The binder covered a largely helical surface of Trafficking protein particle complex subunit 6B from Eucestoda, where aromatic and aliphatic side chains lay alongside several arginines and a partly polar loop. All structures and binding effects described here came from computational prediction, and none was measured.

Target sequence: MAMHLIENMGCRIGQRSIERLTKNSPRFTSEIEIVKFICRGYWSHLFQKDINTLKTNNADVYVLIDTDFPYLARIEPSQLYNPNVEMILAFACGLLRGGLSSLGVSCIVNAEIPRIPTCNFAVCC

Starting minibinder, 65 residues: RRRRRRTMTDKEFLVEFLIQILRAADDDEEDKEAVEEVLEMVARDSGDGKEIIRIARRLRRAERT

Modelled complex:
Amino acid sequence: MAMHLIENMGCRIGQRSIERLTKNSPRFTSEIEIVKFICRGYWSHLFQKDINTLKTNNADVYVLIDTDFPYLARIEPSQLYNPNVEMILAFACGLLRGGLSSLGVSCIVNAEIPRIPTCNFAVCC
Amino acid sequence: RRRRRRTMTDKEFLVEFLIQILRAADDDEEDKEAVEEVLEMVARDSGDGKEIIRIARRLRRAERT
């Protein structure tokens, strides 16, 4: 229940952030251009850093890897199983889904933590 | 091995995360209401509702800084 509320909050914040960032910008011409903007301009606006690695199957799946995700900076590895970590993931997925949807891309977004402080986002469009 | 910093409690972690959300929310009233709903739901699940309510009140004061 709480995950739904947190994710929706992220989505609203993401939509507003993208609208402000792209207010006077030309429209993107491809899905990959949108995703690259998410990795650099959008992520930099939100977190003052870029996504470290973007992987794709050259169709409709992208993996965005942040190797030092700021929301995990104060989390010790022993706290990985803290149930509040799931709220961080839900919020981050919301930010991505909201940002992507505001640019016209409807996706399913999932997140995982392979190790603190790395976060992997799987984006399926 | 000596610890440099103590581990955050679940309550401290929750407060810190919610402050980060509120900074991102840019004073949006719908997001503030959503934060309050999340706090209420977590309080019901944790069994420590008085402490969660106290943290929520401190969160409101922290937001004004």
């Amino acid at each position: 229940m709480a995950m739904h509320l947190i994710e929706n909050m992220g989505c609203r914040i993401g939509q507003r952030s993208i609208e402000r960032l792209t207010k006077n910008s030309p429209r993107f011409t491809s899905e990959i251009e949108i995703v690259k903007f998410i990795c650099r301009g959008y992520w930099s606006h939100l977190f003052q850093k870029d996504i470290n690695t973007l992987k794709t199957n050259n169709a409709d799946v992208y993996v965005l890897i942040d190797t030092d995700f700021p929301y995990l900076a104060r989390i010790e590895p022993s706290q990985l199983y803290n149930p509040n970590v799931e709220m961080i993931l839900a919020f981050a997925c919301g930010l991505l889904r909201g940002g992507l949807s505001s640019l016209g891309v409807s996706c399913i977004v999932n997140a995982e933590i392979p190790r603190i402080p790395t976060c992997n986002f799987a984006v399926c469009c | 091995r000596r610890r440099r910093r103590r581990t955050m409690t679940d309550k401290e972690f929750l407060v810190e995360f919610l402050i980060q959300i509120l900074r991102a929310a840019d004073d949006d009233e719908e997001d503030k209401e959503a934060v309050e709903e999340v706090l209420e739901m977590v309080a019901r699940d944790s069994g420590d509702g008085k402490e969660i309510i106290r943290i929520a009140r401190r969160l409101r004061r922290a937001e004004r800084t």

Each mutant was made from the best design so far, called the working design, and compared with it. Substitutions were carried forward only when the mutant ranked higher.

## Mutant 1

Arginine 4 was changed to glycine and leucine 18 to phenylalanine, in a starting binder that could not be placed reliably on the target. Predicted binding was improved, and this became the working design. Neither new residue touched the target consistently, so the contacts did not explain the gain.

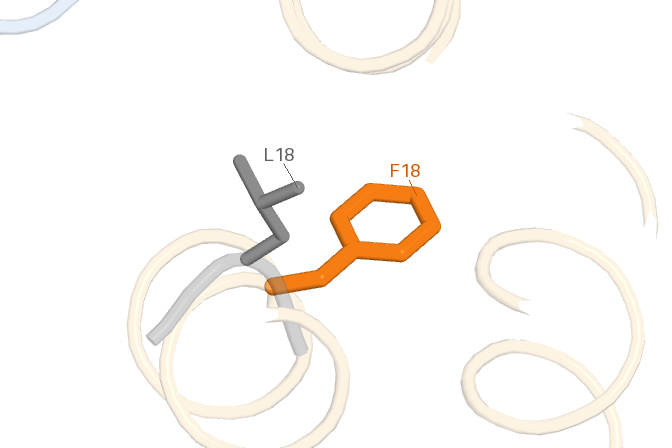
Leucine 18 to phenylalanine, with the old side chain gray and the new orange; target residues, blue elsewhere, are too distant to appear. Dashes in these pictures mark polar contacts in a single prediction; some don't hold up in repeat predictions, and the text doesn't count them.

## Mutant 2

Arginine 1 became methionine, aspartate 10 alanine, and alanine 34 leucine. Arg1 had lacked a stable partner, Asp10 had hydrogen-bonded to target Asn84, and Ala34 had grazed target Arg12. The mutant ranked higher and was kept.

In a shifted pose, Ala10 lay against target Gln79 and Asn82, with a backbone hydrogen bond to Gln79. Leu34 met target Arg12 and Ile13, while binder Met1 stayed free. Better packing by both helices may have helped.

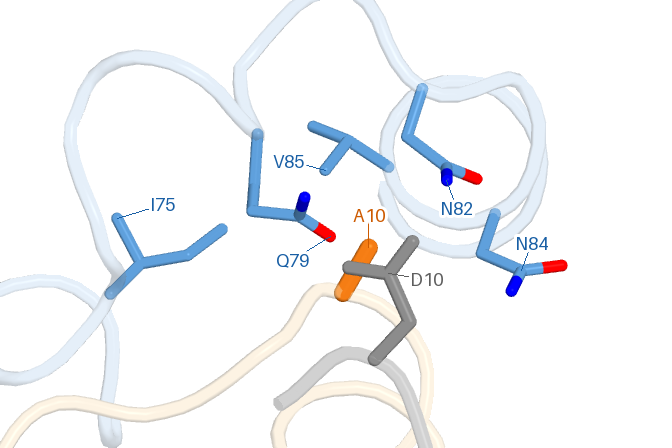
Aspartate 10 to alanine near target Gln79, Asn82 and Asn84, with the old binder overlaid on the new pose.

## Mutant 3

Arginine 5, which brushed target Arg74, was changed to tyrosine, and leucine 34, which rested on target Arg12 and Ile13, to threonine. The pair was predicted to diminish binding. The binder moved, leaving Tyr5 unengaged and Thr34 against target Met9. A short, polar threonine probably covered this patch less well than leucine.

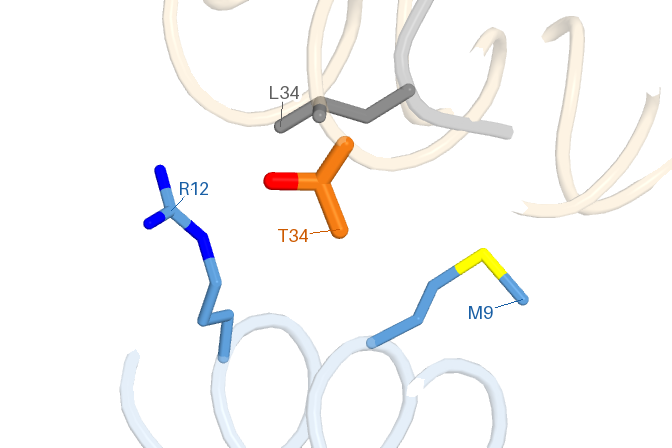
Leucine 34 to threonine near target Met9 and Arg12, with the old binder overlaid on the new pose.

## Mutant 4

Leucine 14 became serine and isoleucine 21 valine. Leu14 had contacted target Asn84 and Ile88, and Ile21 target Phe47 and Phe91. This mutant underperformed in silico. In an altered pose, Ser14 hydrogen-bonded to target Asn84 but left Ile88, and Val21 exchanged target Phe47 for Met9. Both substitutions removed carbon from a hydrophobic surface, a likely cost.

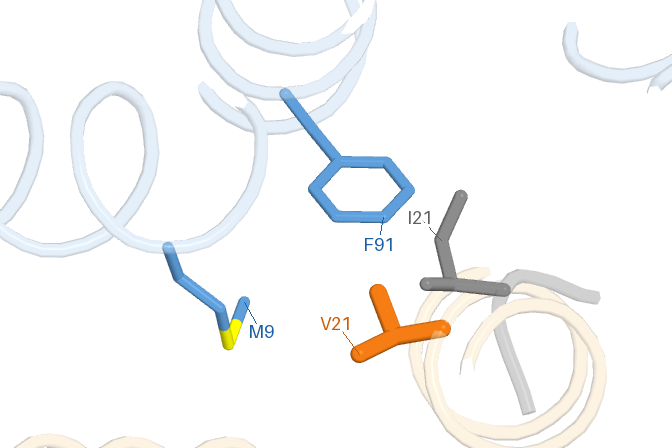
Isoleucine 21 to valine near target Met9 and Phe91, with the old binder overlaid on the new pose.

## Mutant 5

Threonine 7, next to target Glu76, was changed to isoleucine, and glutamate 37, next to target Met9, to proline. Predicted binding was essentially unchanged, so neither was kept. Ile7 added target Gln79, while Pro37 had no lasting contact. As the pose shifted, new packing by the binder's N-terminal loop perhaps offset contacts lost by its Ala10.

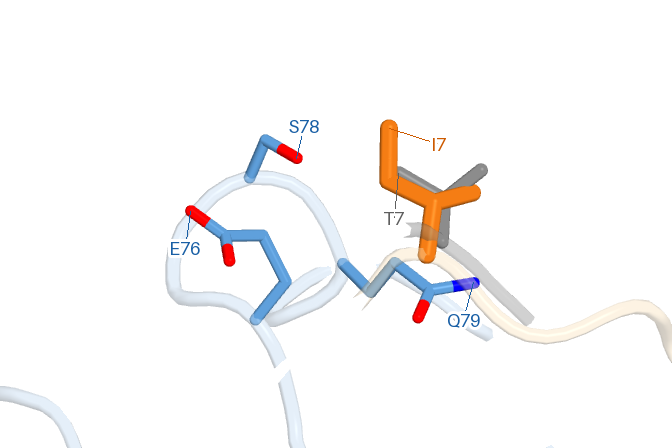
Threonine 7 to isoleucine near target Glu76 and Gln79, with the old binder overlaid on the new pose.

## Mutant 6

Aspartate 26 became glutamine and glutamate 30 serine. Asp26 had no regular partner, whereas Glu30 had formed a salt bridge with target Arg16. The mutant ranked lower, and its placement became uncertain. Losing the bridge was a plausible cause, although two negative charges disappeared together.

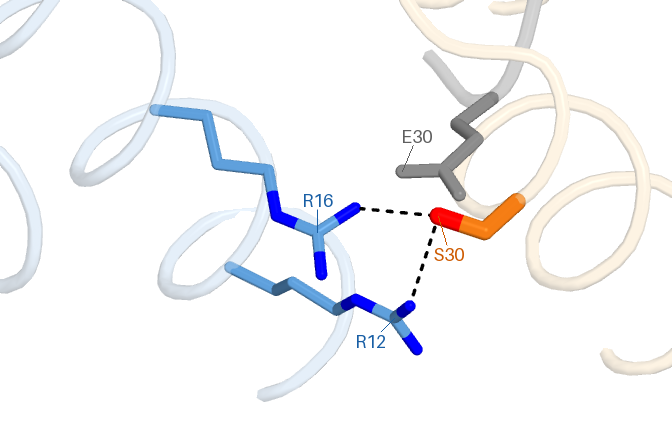
Glutamate 30 to serine, with target Arg12 and Arg16.

## Mutant 7

Glutamine 20, hydrogen-bonded to the backbone of target Leu46, was changed to aspartate, and isoleucine 21, seated on target Phe47 and Phe91, to arginine. Predicted binding was sharply reduced, and no dependable pose emerged. Charged groups are costly to remove from water, which probably made this pair unsuitable beside an aromatic patch.

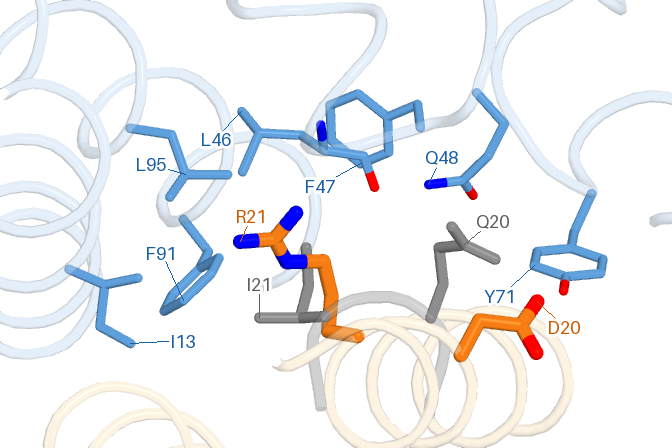
Isoleucine 21 to arginine and glutamine 20 to aspartate, overlaid on the earlier pose near target Leu46, Phe47 and Phe91.

## Mutant 8

Arginine 6 became leucine, phenylalanine 18 tyrosine, and aspartate 31 asparagine. Arg6 had skimmed target Arg74, Phe18 had leaned on target Phe91, and Asp31 had salt-bridged target Arg16 and Arg20. The set was expected to reduce affinity.

The pose changed, and neither Leu6 nor Tyr18 held a contact. Asn31 touched target Ile13 and Arg16, but a neutral amide cannot form salt bridges. Lost charge pairing and lost aromatic packing may both have contributed.

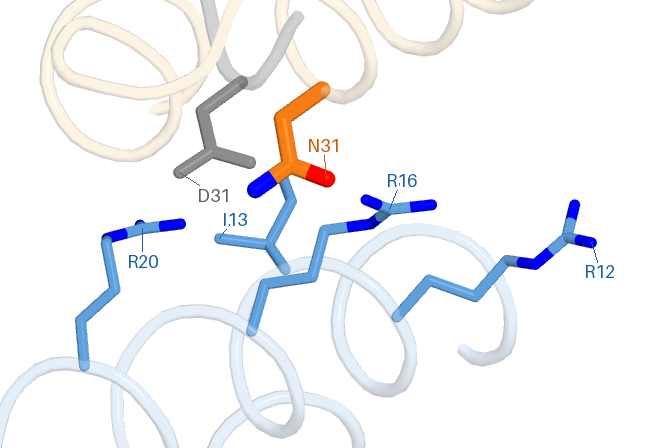
Aspartate 31 to asparagine, with target Ile13, Arg16 and Arg20.

## Mutant 9

Glutamate 16, against target Tyr71, was changed to lysine, and glutamate 30, paired with target Arg16, to methionine. The mutant ranked far lower and could not be positioned with confidence. As in mutant 6, an acid facing target Arg16 was gone, and the added positive charge may have compounded the loss.

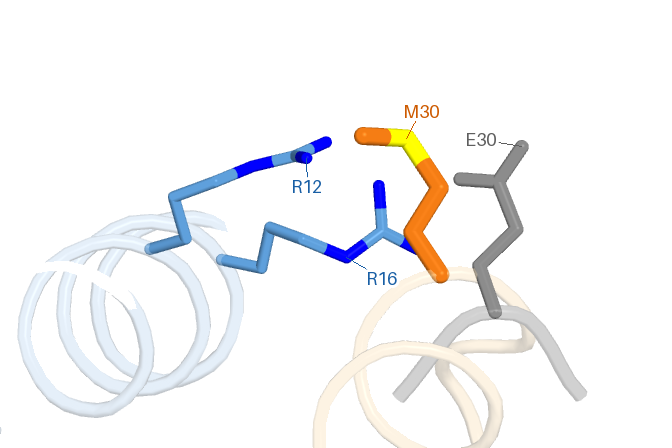
Glutamate 30 to methionine, overlaid on the earlier pose near target Arg12 and Arg16.

## Mutant 10

Lysine 11 became threonine and alanine 25 valine. The old residues had only brushed target Asn84 and Arg20, respectively. The pair was predicted to boost binding and was carried forward. Thr11 hydrogen-bonded to target Asn84, and Val25 lightly touched target Ile13, Ser17 and Arg20. A short hydroxyl side chain seemed to suit the asparagine, though valine may have shared the credit.

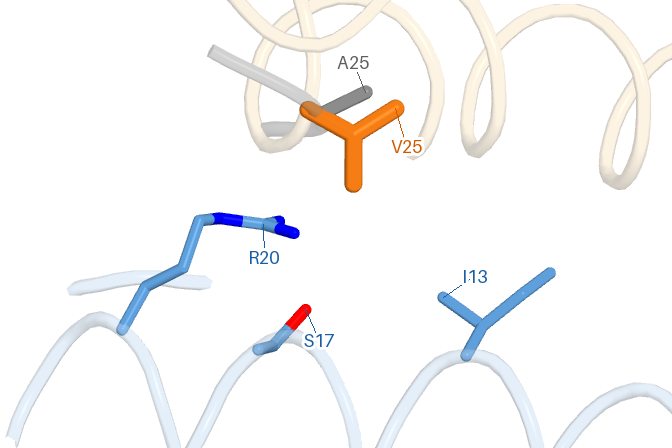
Alanine 25 to valine, with target Ile13, Ser17 and Arg20.

## Mutant 11

Threonine 7 was changed to proline and phenylalanine 13 to alanine. Thr7 had touched target Glu76, while Phe13 had nestled among target Phe69, Tyr71, Leu72, Ile75, Val85 and Ile88. The mutant outperformed the working design in silico and replaced it.

Pro7 kept the loop contact, and Ala13 scarcely reached the target. However, binder Arg6 gained a backbone hydrogen bond to target Arg74, and binder Phe17 traded target Phe69 for Tyr71. Proline may have stiffened the loop, or removing the bulky ring may have let its neighbours settle.

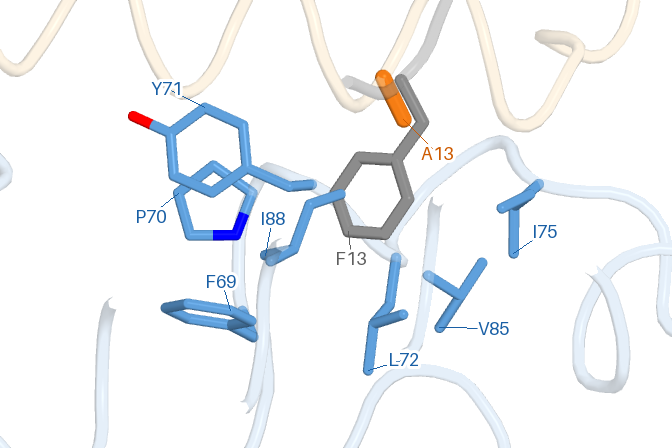
Phenylalanine 13 to alanine, with target Phe69, Tyr71, Ile75 and Ile88.

## Mutant 12

Leucine 14, on target Asn84 and Ile88, became isoleucine, and aspartate 31, bridging target Arg16 and Arg20, became histidine. Predicted binding was reduced. Ile14 kept its partners and added target Met87, whereas His31 lay against target Arg16 without either salt bridge. The missing negative charge seemed the likelier cause.

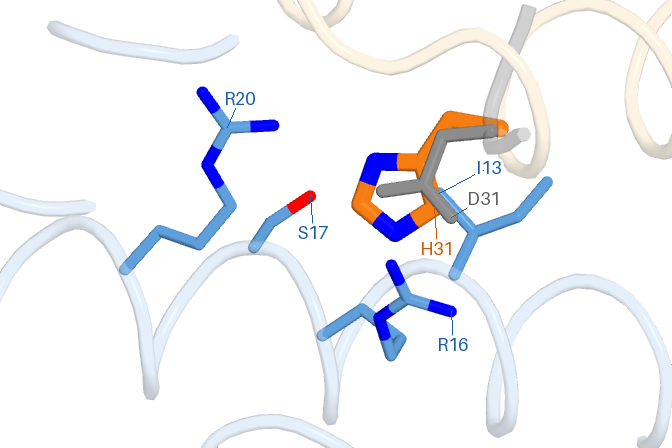
Aspartate 31 to histidine, with target Ile13, Arg16 and Arg20.

## Mutant 13

Arginine 6 was changed to lysine and phenylalanine 17 to histidine. Arg6 had made a backbone hydrogen bond to target Arg74, and Phe17 had sat among target Phe47, Tyr71, Ile88, Phe91 and Ala92. The pair was expected to reduce affinity greatly.

Lys6 preserved the backbone bond. His17 lost target Ala92 and hydrogen-bonded to the backbone of target Ile88, which probably did not repay the cost of burying a polar ring.

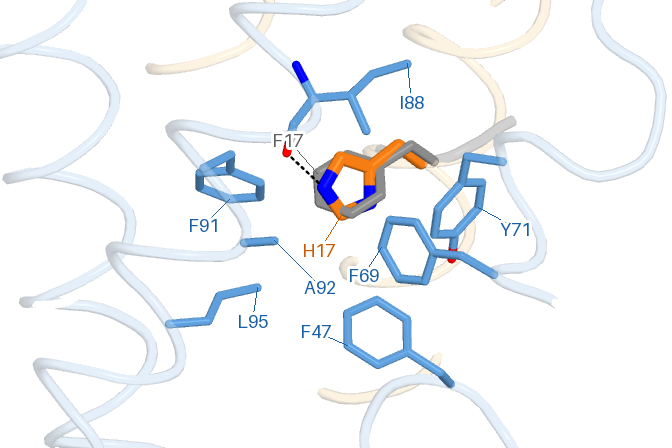
Phenylalanine 17 to histidine, with target Phe47, Tyr71, Ile88, Phe91 and Ala92.

## Mutant 14

Threonine 11, the hydrogen-bond partner of target Asn84, became arginine, and alanine 24 became proline. Ala24 had touched target Leu46 and made a backbone hydrogen bond to target His45. The mutant ranked much lower. Arg11 merely grazed target Asn84, and Pro24 lost both contacts. Proline lacks a backbone amide hydrogen and may have distorted the helix, adding to the loss at position 11.

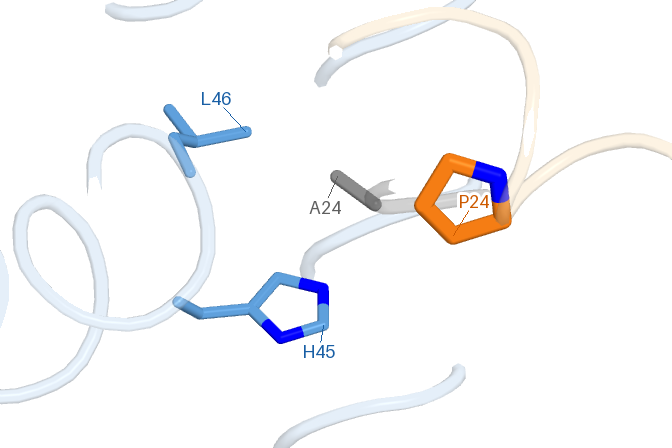
Alanine 24 to proline, with target His45 and Leu46.

## Mutant 15

Phenylalanine 17, in the pocket around target Phe47 and Ile88, was changed to tyrosine, and valine 38, on target Met9 and Phe91, to isoleucine. This combination underperformed in silico. Ile38 kept the same partners, while Tyr17 hydrogen-bonded to the backbone of target Ile88 and Ala92. As with histidine, the pocket appeared to prefer a nonpolar ring despite the new bonds.

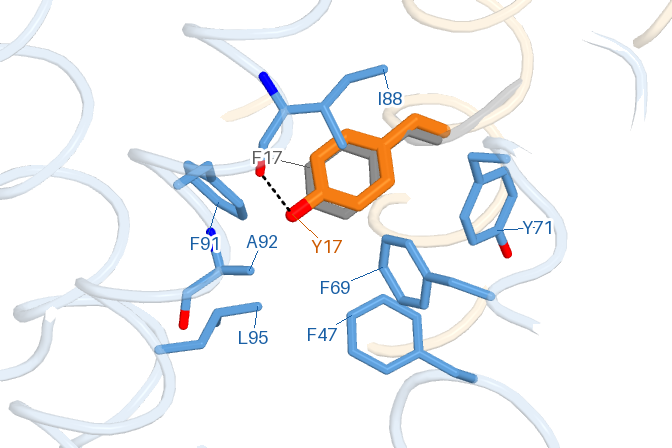
Phenylalanine 17 to tyrosine, with target Phe47, Ile88, Phe91 and Ala92.

## Mutant 16

Aspartate 28 became phenylalanine and aspartate 31 histidine. Each acid had formed salt bridges with target Arg16 and Arg20. Predicted binding was greatly reduced. Phe28 found no stable partner, and His31 touched only target Ile13. The drop exceeded that of mutant 12, which also carried His31, suggesting that Asp28 mattered too.

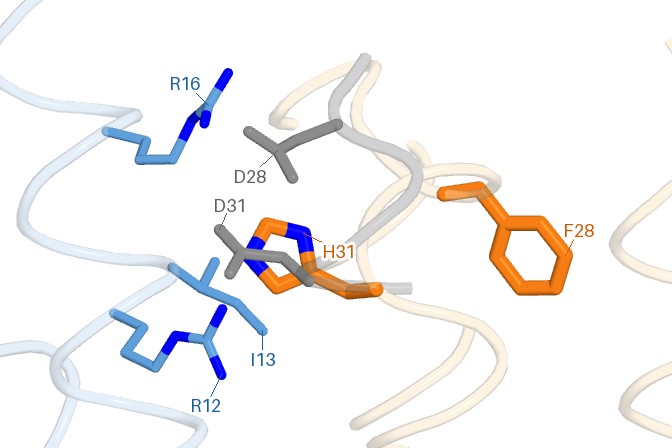
Aspartate 31 to histidine and aspartate 28 to phenylalanine, with target Arg12, Ile13 and Arg16 and the old binder overlaid on the new pose.

## Mutant 17

Alanine 10 was changed to lysine, glutamate 16 to leucine, and valine 38 to alanine. Ala10 had contacted target Gln79 and Asn82, Glu16 target Tyr71, and Val38 target Met9 and Phe91. Together they were predicted to diminish binding.

Lys10 and Ala38 retained those partners, but Leu16 only skimmed target Arg74. Binder Arg6 and Thr11 lost their hydrogen bonds, suggesting a loosened interface that no single substitution could be blamed for.

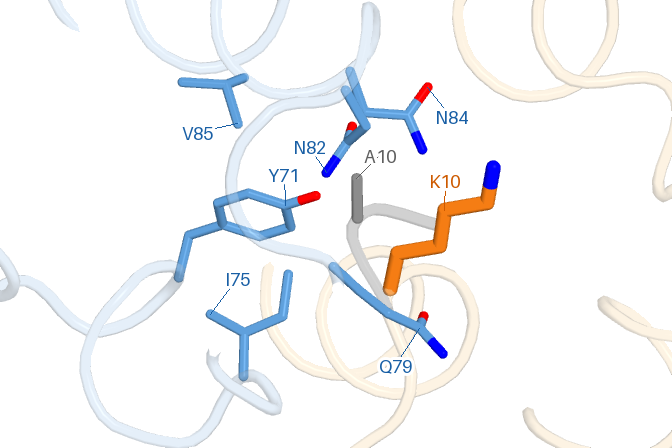
Alanine 10 to lysine, with target Gln79, Asn82 and Asn84.

## Mutant 18

Arginine 5 became lysine and glycine 47 serine. Arg5 had lain against target Arg74, also positively charged, and Gly47 had no consistent contact. The mutant ranked higher and became the working design. Lys5 only grazed target Arg74, possibly easing repulsion. Ser47 stayed unengaged, but neighbouring binder Asp48 gained a hydrogen bond to target Asn84, which may also have helped.

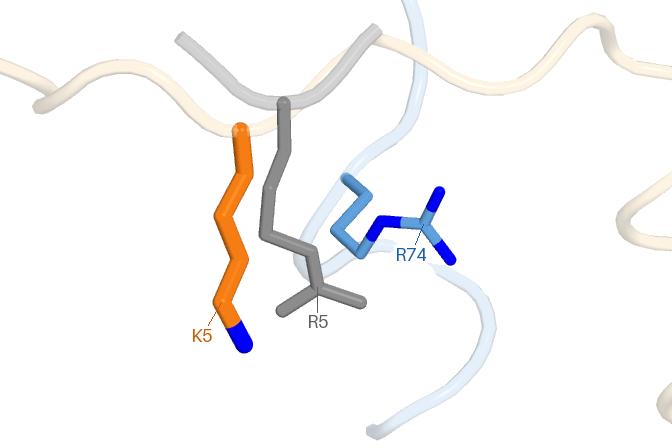
Arginine 5 to lysine, with target Arg74.

## Mutant 19

Proline 7 and methionine 8 were each changed to leucine, and threonine 11 to arginine. Pro7 had touched target Glu76, Met8 had paired backbone to backbone with target Arg74 and Glu76, and Thr11 had hydrogen-bonded to target Asn84. The mutant underperformed markedly in silico.

Both leucines preserved the loop contacts, but target Asn84 lost its hydrogen bonds to binder positions 11 and 48. As in mutant 14, Arg11 was a likely contributor, though it was never tested alone.

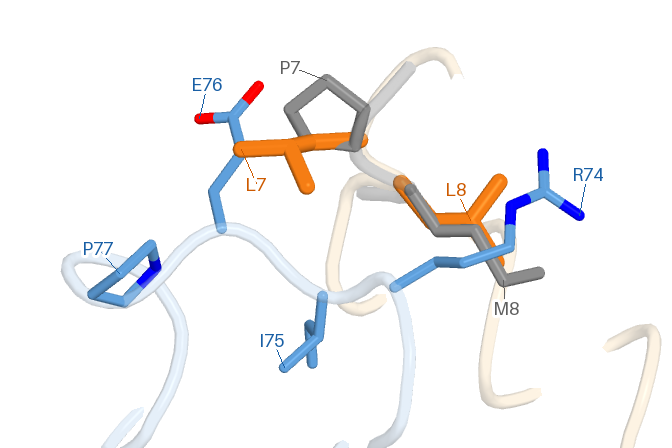
Methionine 8 to leucine and proline 7 to leucine, with target Arg74, Ile75 and Glu76.

## What the target wants from a binder

Mutant 18 was the best design overall, ranking far above the start with a confidently predicted interface. It combined the substitutions of mutants 1, 2, 10, 11 and 18.

Final sequence: MRRGKRPMTATEALVEFFIQILRAVDDDEEDKELVEEVLEMVARDSSDGKEIIRIARRLRRAERT

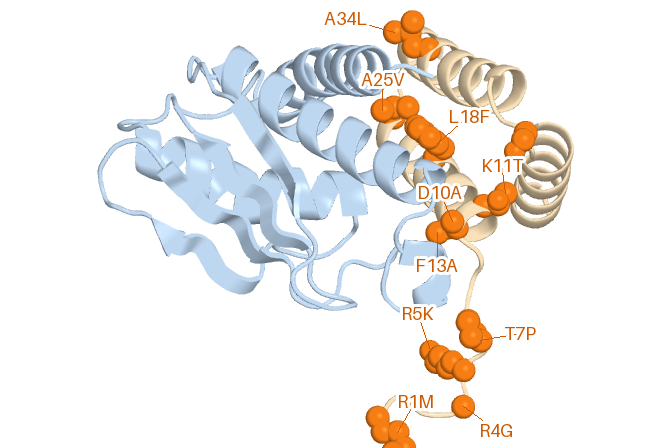
The final complex, with the target pale blue, the binder pale orange, and side chains that differ from the start as orange spheres.

The predictions favored a nonpolar centre, with binder Phe17 among target Phe47, Tyr71, Ile88, Phe91 and Ala92, supported by binder Leu14, Phe18 and Ile21. On the second helix, Leu34 and Val38 extended this packing to target Ile13 and Met9. Beside it, they favored acids at binder positions 27, 28, 30 and 31, facing target Arg16 and Arg20.

Toward the binder's N-terminus, the preferred design paired its loop backbone with target Arg74 and Glu76, had small side chains at positions 10 and 13, and offered Thr11 to target Asn84.

Because substitutions came in groups, each single-position lesson remained an inference. Taken together, the predictions argued against polar rings at binder position 17, smaller or charged residues in the hydrophobic centre, loss of the acidic cluster, arginine at position 11 and proline at position 24.